Mutating a nanobody against a Sulfurimonas methylesterase

The target is a protein-glutamate methylesterase from Sulfurimonas, possibly a single domain of it.

Target sequence: MLENSQLERVILIGASTGGPGQIEKIIKALPKLKHTTIIIAQHMALDFIASFVKRLGEHSSNSIHIIENALRLRAGEIYICQGITTIHSTNVGLEFHLTCSKEYKYNPDINALFSSFAPFVKSYKTLGIILTGIGDDGVSGCKELSLMGARTITQTQESAIVDGMPLRARQSIESIEIDDTNGIKNKIMEFCN

Starting nanobody: QVQLQESGGGLVQAGDSLRLSCAASGRTSSTEAYGWFRQAPGKEREFVAGIYRRVDTTHYADFVKGRFTISRDNVKNTVYLQMNSLKPEDTAVYYCAADALGFVEEFSDVADYWGQGTQVTVSS

Co-folded model of the target and the binder:
């Protein structure tokens, strides 16, 4: 029987300063994904995205893809934002859209990504994760995911390289789970089951 | 393009202190973290200490045990390693490294930019 993996679960990860090392720690621990996709918005200049993807790939059991406009979102894949990215439905599934709008403060913009997925939380089991970073990008989008029924997690103060984004997530999202980096890794692995 | 130049190495006695400097030049605003590494003859290069450019977060190898302190001066684009209570086993070439992605403290074999190194020799 030839079977494409059905998309069942979506994990959204937002990070800024200190994020790359923590993301790599998480990704290298993952087995080959089947029914889950992971989408990562890491604040990073465009010219470093390819280098980041290459380093993640060296330690990963999963393929790592740079998001292109109109790329279809598929189960069992890991996606890295390279610009302001939103997720939209089509008559055949979900796809990524890239925009150049100056209305967004960050590139990638974590809030834009997370908020765009909120309409789909009732169709896919969803986990929103806010990791280390300066500022508060991703917090409002993660709250939208939570209000729609997504599971949400952020870091302890002690495990964050910069406790800006995790602190604001803890303050703003009533139901958010809190764990250190190793605990978040374990919860991701449990979520994928 | 970041260039790194270490200085401050030399020959000292056990128990002495040294301060290493690493002058960074070029496109330094693209760097997320700086690190110090060392390599003794016949051994693999090992992480010593790291610091983020934009925040005061630091990281140290276990063998440091509070003897070394990393710091930076963003006006001078210089990173320092204050080494106190030196031991003969600290004898090594010390390298400054810079990484645009901030991997320096965790996956040290792939930092983006490296200095030429400065020799530290600690006699008993």
């Amino acid at each position: 029987m030839l079977e494409n993996s059905q998309l069942e679960r979506v994990i959204l990860i937002g990070a800024s300063t200190g994020g790359p090392g923590q993301i790599e720690k998480i990704i290298k621990a993952l087995p080959k994904l089947k029914h889950t996709t992971i989408i990562i918005a890491q604040h990073m200049a465009l010219d470093f995205i390819a280098s980041f993807v290459k380093r993640l790939g060296e330690h990963s059991s999963n393929s790592i893809h740079i998001i292109e406009n109109a790329l279809r979102l598929r189960a069992g894949e890991i996606y890295i934002c390279q610009g302001i990215t939103t997720i939209h439905s089509t008559n055949v599934g979900l796809e990524f859209h890239l925009t150049c709008s100056k209305e967004y403060k960050y590139n990638p913009d974590i809030n834009a990504l997370f908020s765009s997925f909120a309409p789909f939380v009732k169709s896919y089991k969803t986990l929103g994760i806010i990791l280390t970073g300066i500022g508060d990008d991703g917090v409002s989008g993660c709250k939208e995911l939570s209000l729609m029924g997504a599971r949400t997690i952020t870091q302890t103060q002690e495990s964050a390289i910069v406790d800006g984004m995790p602190l604001r997530a803890r303050q703003s999202i009533e139901s958010i789970e809190i764990d250190d980096t190793n605990g978040i890794k374990n919860k991701i692995m449990e979520f994928c089951n | 393009q970041v260039q790194l130049q270490e200085s401050g190495g030399g020959l000292v006695q056990a128990g002495d202190s040294l301060r290493l400097s690493c002058a960074a030049s070029g496109r330094t605003s693209s760097t997320e973290a700086y690190g110090w590494f060392r390599q003794a003859p016949g051994k693999e290069r090992e992480f010593v200490a790291g610091i983020y450019r934009r925040v005061d977060t630091t990281h140290y190898a276990d063998f440091v045990k509070g003897r070394f302190t990393i710091s930076r001066d963003n006006v001078k684009n210089t990173v320092y390693l204050q080494m106190n209570s030196l031991k003969p086993e600290d004898t090594a070439v010390y390298y400054c490294a810079a990484d645009a992605l901030g991997f320096v403290e965790e996956f040290s074999d792939v930092a983006d930019y490296w200095g030429q190194g400065t020799q530290v020799t600690v006699s008993s």

The site combines a helical face, including Pro20, Glu24, Asp47, Phe48, Phe52 and Arg55, with loops carrying Thr17, Gly18, Met44, Ile134, Ile161 and Val162. The nanobody's CDR1 and CDR3 mainly meet the helices, and CDR2 meets the loops. Numbering runs sequentially along each chain, with no antibody scheme.

Every structure and binding outcome here is computed, with nothing measured. Each candidate adds mutations to the reference, the best nanobody so far, and is compared with it.

1. D99W/L101V/F103Y sharply reduces predicted binding. In the reference, the nanobody's Leu101 rests against target Met44, Phe48, Ser51 and Phe52, its Phe103 lies against Pro20, Gly21, Glu24, Phe52 and Arg55, and its Asp99 has no lasting contact. Shortening the leucine and adding a hydroxyl to the ring may spoil this largely nonpolar fit, but the candidate cannot be placed reliably.

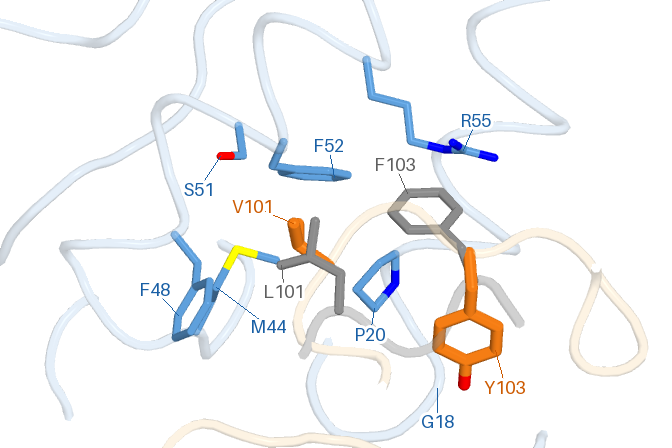
F103Y and L101V near target Phe48, Phe52 and Arg55, with old side chains gray, new ones orange and target residues blue. Each close-up shows one of several predicted models, with close polar atoms joined by dashes; the text goes by what most predictions agree on, which may be fewer bonds.

2. With L101W/F103Y/V110D, predicted binding is reduced. All three lie in CDR3, where Val110 only grazes target Arg55. Tryptophan may be too bulky for the leucine's place, although no dependable pose emerges to show it.

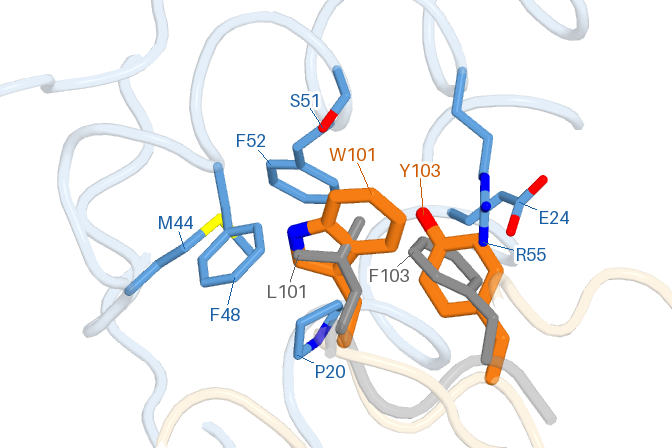
L101W and F103Y beside target Met44, Phe48, Phe52 and Arg55.

3. Y52P/L101N/F103Y brings a large reduction in predicted binding. Proline removes a CDR2 ring that covered target Thr17, Gly18 and Ile161, while asparagine is a polar substitute for a leucine among greasy neighbors. The pose is again uncertain, and the shared F103Y could also contribute.

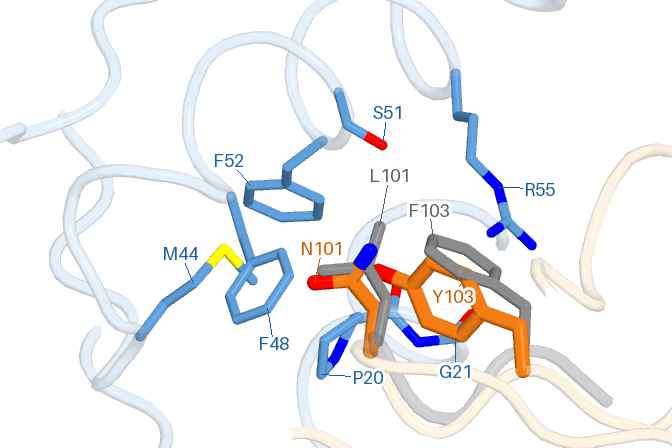
F103Y and L101N, overlaid on the earlier design's pose, near target Pro20, Phe48 and Phe52.

4. For S30V/V55F/F107K, predicted binding is greatly reduced. The nanobody's Ser30 touched target Phe48, its Val55 nestled against Ile134 and Val162, and its Phe107 had no regular partner. A ring at position 55 might crowd those target residues, but the model gives no trustworthy placement. The starting nanobody remains the reference.

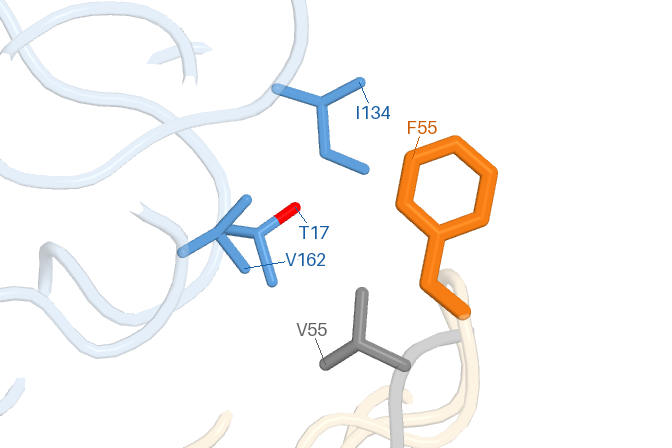
V55F beside target Thr17, Ile134 and Val162.

5. T57V/V104N/A111Y improves predicted binding. Val57 gives up threonine's hydrogen bond to the backbone of target Ile161 but still leans on that residue, a natural partner for a nonpolar side chain. Positions 104 and 111 make no persistent contact before or after. Elsewhere, the nanobody's Asp109 gains a salt bridge to target Arg55, which may outweigh its Glu105 approaching the similarly charged target Glu24. This candidate becomes the reference.

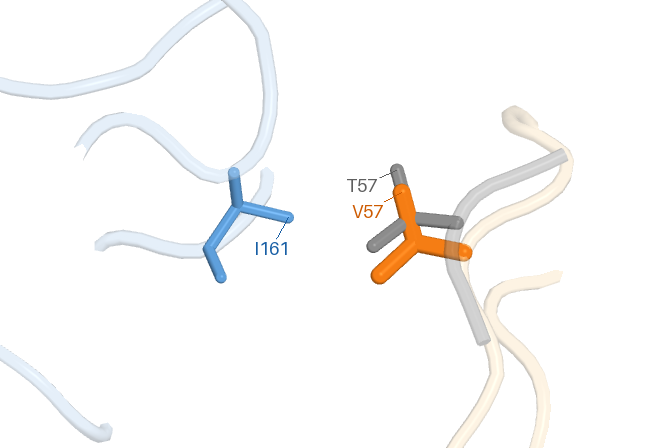
T57V next to target Ile161.

6. Predicted binding is much reduced by Y52F/A100S/F103P. The nanobody loses the Tyr52 hydroxyl, gains a polar group where Ala100 met target Phe48, and trades the Phe103 ring for proline. Losing that broadly contacting ring is a plausible cause, though no convincing pose is found.

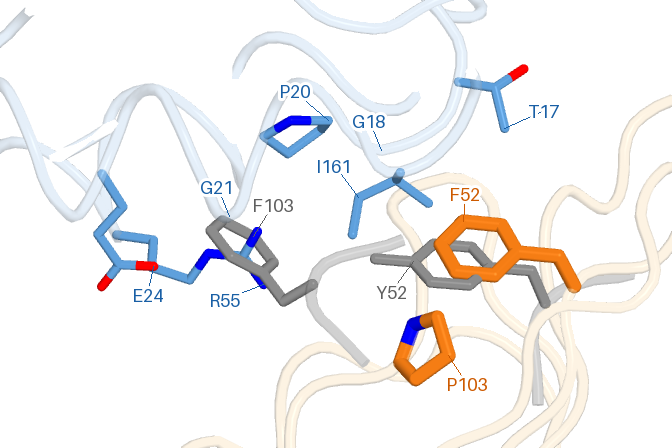
Y52F and F103P with target Thr17, Pro20, Arg55 and Ile161.

7. A33I/V110Y greatly improves predicted binding. Where Val110 only brushed target Arg55, tyrosine lies against it and hydrogen-bonds to Glu24, a good use of a flat ring with a polar tip. The nanobody's Arg27 now reaches target Phe48, its Phe103 exchanges Gly21 for Leu56, its Glu105 leaves Glu24, and its Val57 slips off Ile161. Position 33 in CDR1 has no stable contact either way, but could help by shaping the loops. Both mutations enter the reference.

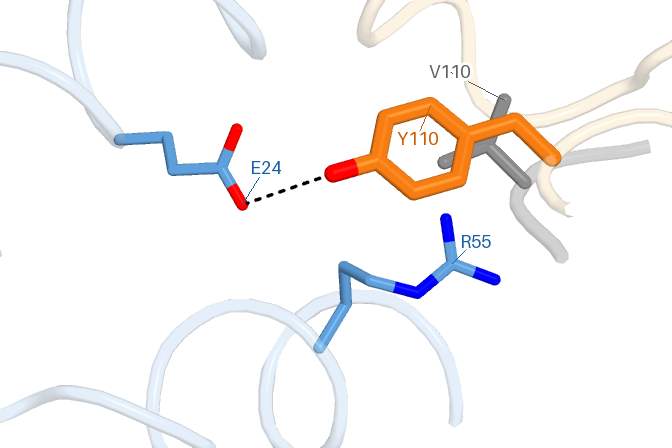
V110Y alongside target Glu24 and Arg55.

8. R54N/V55M leaves predicted binding strongly reduced. In CDR2, Arg54 hydrogen-bonded to target Thr17 and rested on Ile134, whereas asparagine merely skims Ile134. Met55 keeps valine's partners, Ile134 and Val162, although a longer, more flexible chain may suit them less well. The nanobody's Arg27 also loses target Phe48.

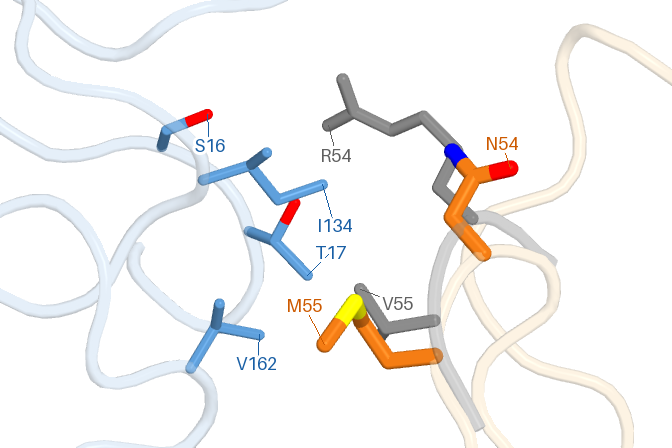
R54N and V55M near target Thr17, Ile134 and Val162.

9. Y52F/L101Y/Y110N also reduces predicted binding steeply. Besides removing the Tyr52 hydroxyl, it enlarges the residue facing target Phe48 and Phe52 and takes away the ring between Glu24 and Arg55. Any of these could matter, and the pose is too uncertain to tell.

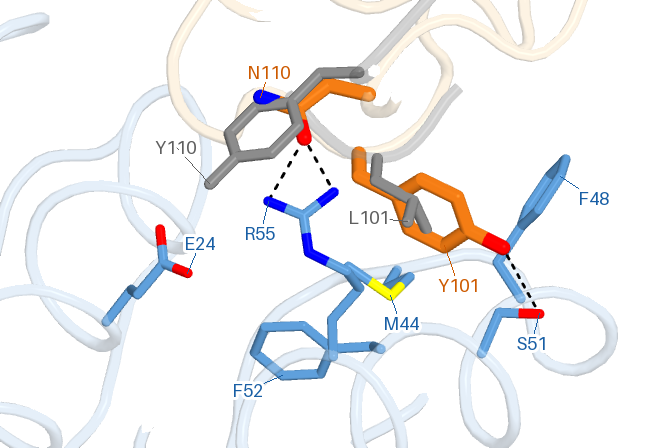
L101Y and Y110N among target Glu24, Phe48, Phe52 and Arg55.

10. Under Y52F/G102E, predicted binding falls a long way. Phe52 of the nanobody keeps tyrosine's contacts. Gly102 lightly touched target Pro20 and Gly21, and glutamate forms a backbone-to-backbone hydrogen bond with Gly21. The nanobody's Asp99, Leu101 and Tyr110 gain interactions with target Arg55, but Leu101 leaves Phe48. The loop may shift to accommodate glutamate at the cost of nonpolar packing, or the missing hydroxyl may matter.

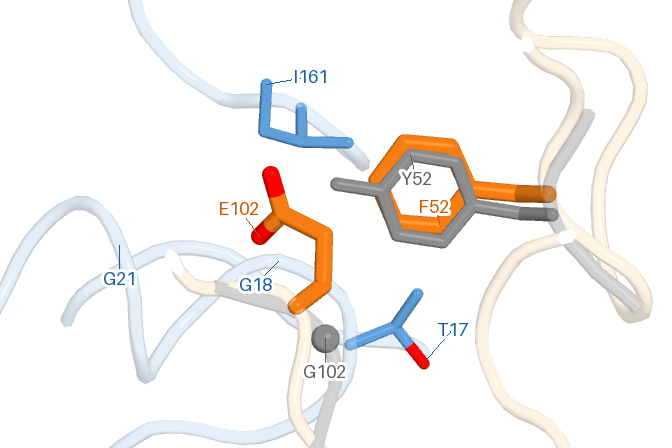
Y52F and G102E near target Thr17, Gly18, Gly21 and Ile161.

11. Predicted binding is improved with T31I/A100V/F107K. Val100 meets target Phe48 as alanine did, probably offering the ring more nonpolar surface. Positions 31 and 107 have no sustained contact in either form, while the nanobody's Asp109 adds a hydrogen bond to Arg55 involving backbone. All three mutations join the reference, so F107K, also present in candidate 4, is acceptable in this setting.

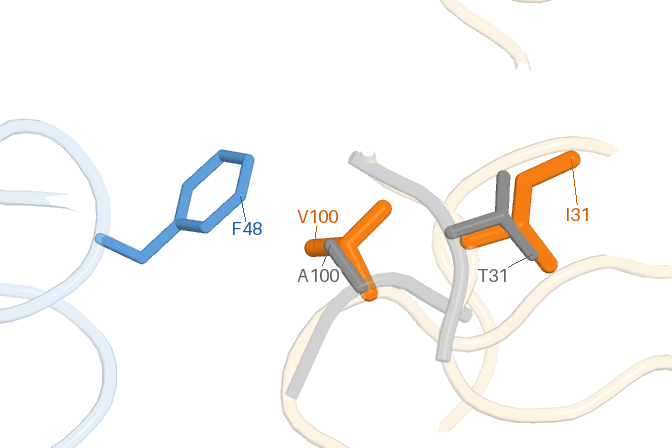
A100V and T31I, shown with target Phe48.

12. S30V/E105D/Y110D leaves predicted binding essentially unchanged. Val30 stays on target Phe48. Glu105, which has drifted back toward target Glu24, becomes an aspartate with no steady partner, and Asp110 replaces tyrosine's contacts with a salt bridge to Arg55. Better charge pairing may offset these lost contacts, along with the loss of Arg27's hold on Phe48 and Asp109's backbone hydrogen bond. The reference stands.

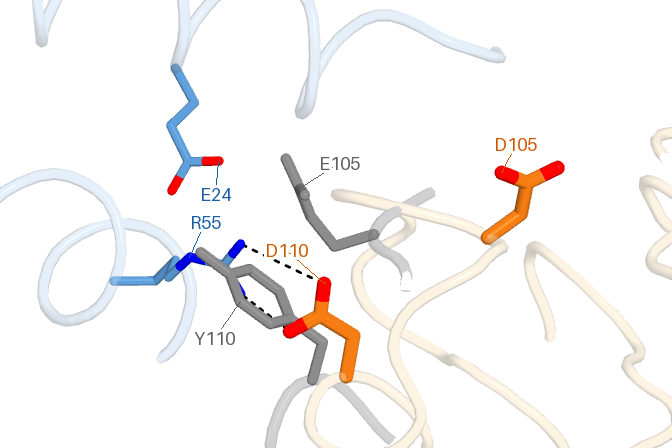
Y110D and E105D near target Glu24 and Arg55.

13. R54Y/F103M/Y110Q produces a large drop in predicted binding. Tyr54 hardly reaches target Ile134, which arginine lay against. Met103 retains phenylalanine's partners but lacks its flat face, and Gln110 hydrogen-bonds to Arg55 while abandoning Glu24. The nanobody's Glu32 gains a hydrogen bond to target Gly18, but Leu101 loses Phe48 and Asp109 its backbone hydrogen bond. The new polar links apparently cannot replace the aromatic packing.

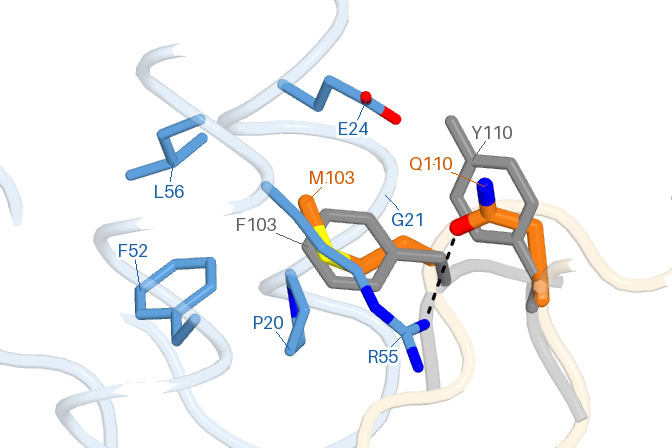
F103M and Y110Q amid target Pro20, Glu24, Phe52, Arg55 and Leu56.

14. After R54A/D56G/S108T, predicted binding is about the same, and the reference is kept. Ala54 forfeits the contact with target Ile134, while positions 56 and 108 have no consistent contact before or after. Arg54 therefore looks dispensable here, suggesting that losing it does not by itself explain candidates 8 and 13.

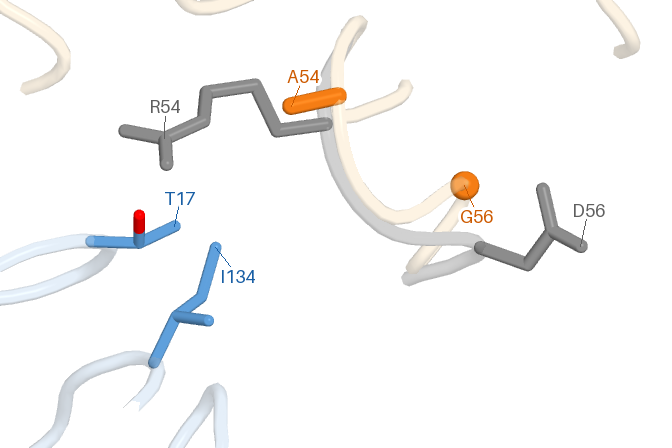
R54A and D56G with target Thr17 and Ile134.

15. Y52D/F103W markedly reduces predicted binding. Asp52 barely reaches target Thr17 and lets go of Gly18 and Ile161, whereas Trp103 keeps all of phenylalanine's partners. Replacing the CDR2 ring with a small charged group is the likelier cause, though tryptophan's bulk is not cleared.

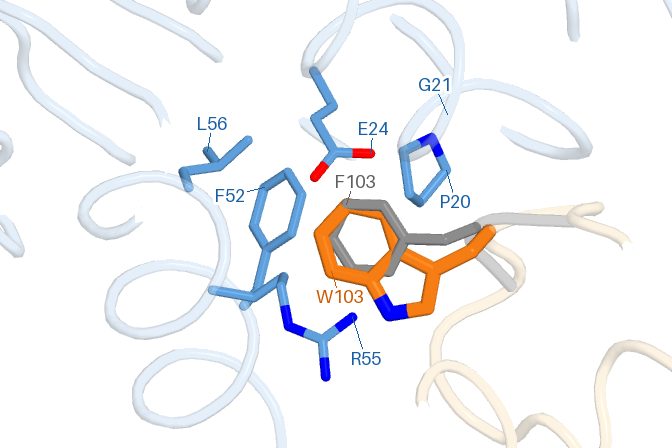
F103W against target Pro20, Glu24, Phe52, Arg55 and Leu56.

16. With R27Q/S30N/D109T, predicted binding is reduced. Gln27 loses arginine's salt bridge to target Asp47 and its contact with Phe48, which Asn30 still touches. Thr109 only grazes target Arg55, where aspartate made a salt bridge and a hydrogen bond. Removing these charge pairs probably accounts for the decline.

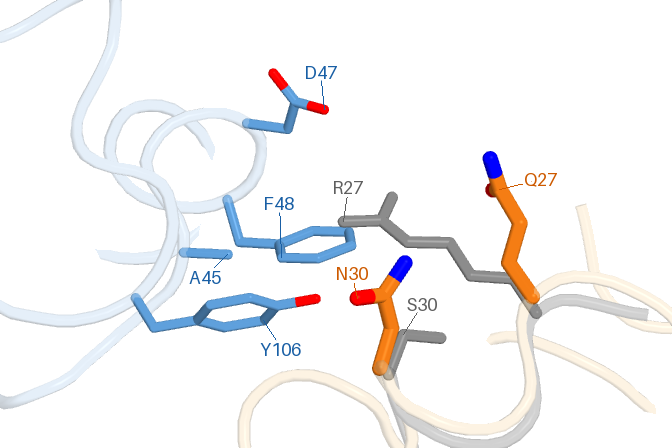
R27Q and S30N near target Asp47 and Phe48.

The best design is candidate 11, which carries T31I/A33I/T57V/A100V/V104N/F107K/V110Y/A111Y. Its modelled interface is confident, and its predicted binding is greatly improved over the start.

Final nanobody: QVQLQESGGGLVQAGDSLRLSCAASGRTSSIEIYGWFRQAPGKEREFVAGIYRRVDVTHYADFVKGRFTISRDNVKNTVYLQMNSLKPEDTAVYYCAADVLGFNEEKSDYYDYWGQGTQVTVSS

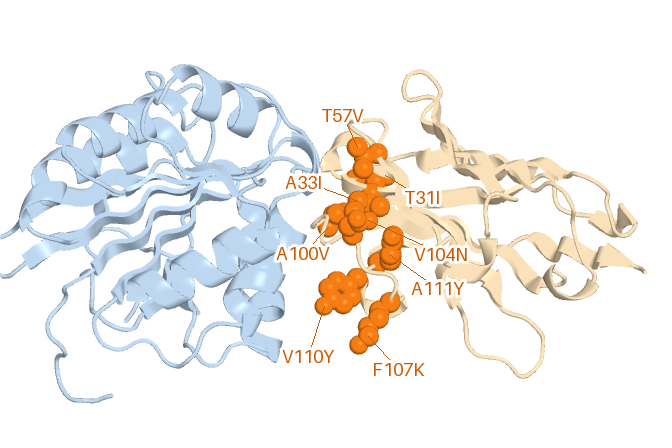
The final complex, with the target pale blue, the nanobody pale orange and side chains that differ from the start as orange spheres.

Because mutations always came in groups, each position's preference is an inference. The predictions favor a nonpolar CDR3 core, with Val100 and Leu101 against target Phe48 and with Phe103 spanning Pro20, Phe52 and Leu56. In CDR2 they favor Tyr52 over target Thr17, Gly18 and Ile161, and compact valines at 55 and 57 against Ile134, Val162 and Ile161.

Around this core, the models favor complementary charges: the nanobody's Arg27 for target Asp47, and its Asp109 for Arg55. Tyr110 suits both target Glu24 and Arg55, with aspartate a possible alternative. Nanobody positions 30 and 54 appear more forgiving. The predictions argue against replacing the nanobody's Tyr52, Leu101 or Phe103, enlarging Val55 or Gly102, neutralizing the paired charges, and trading nonpolar packing for extra hydrogen bonds.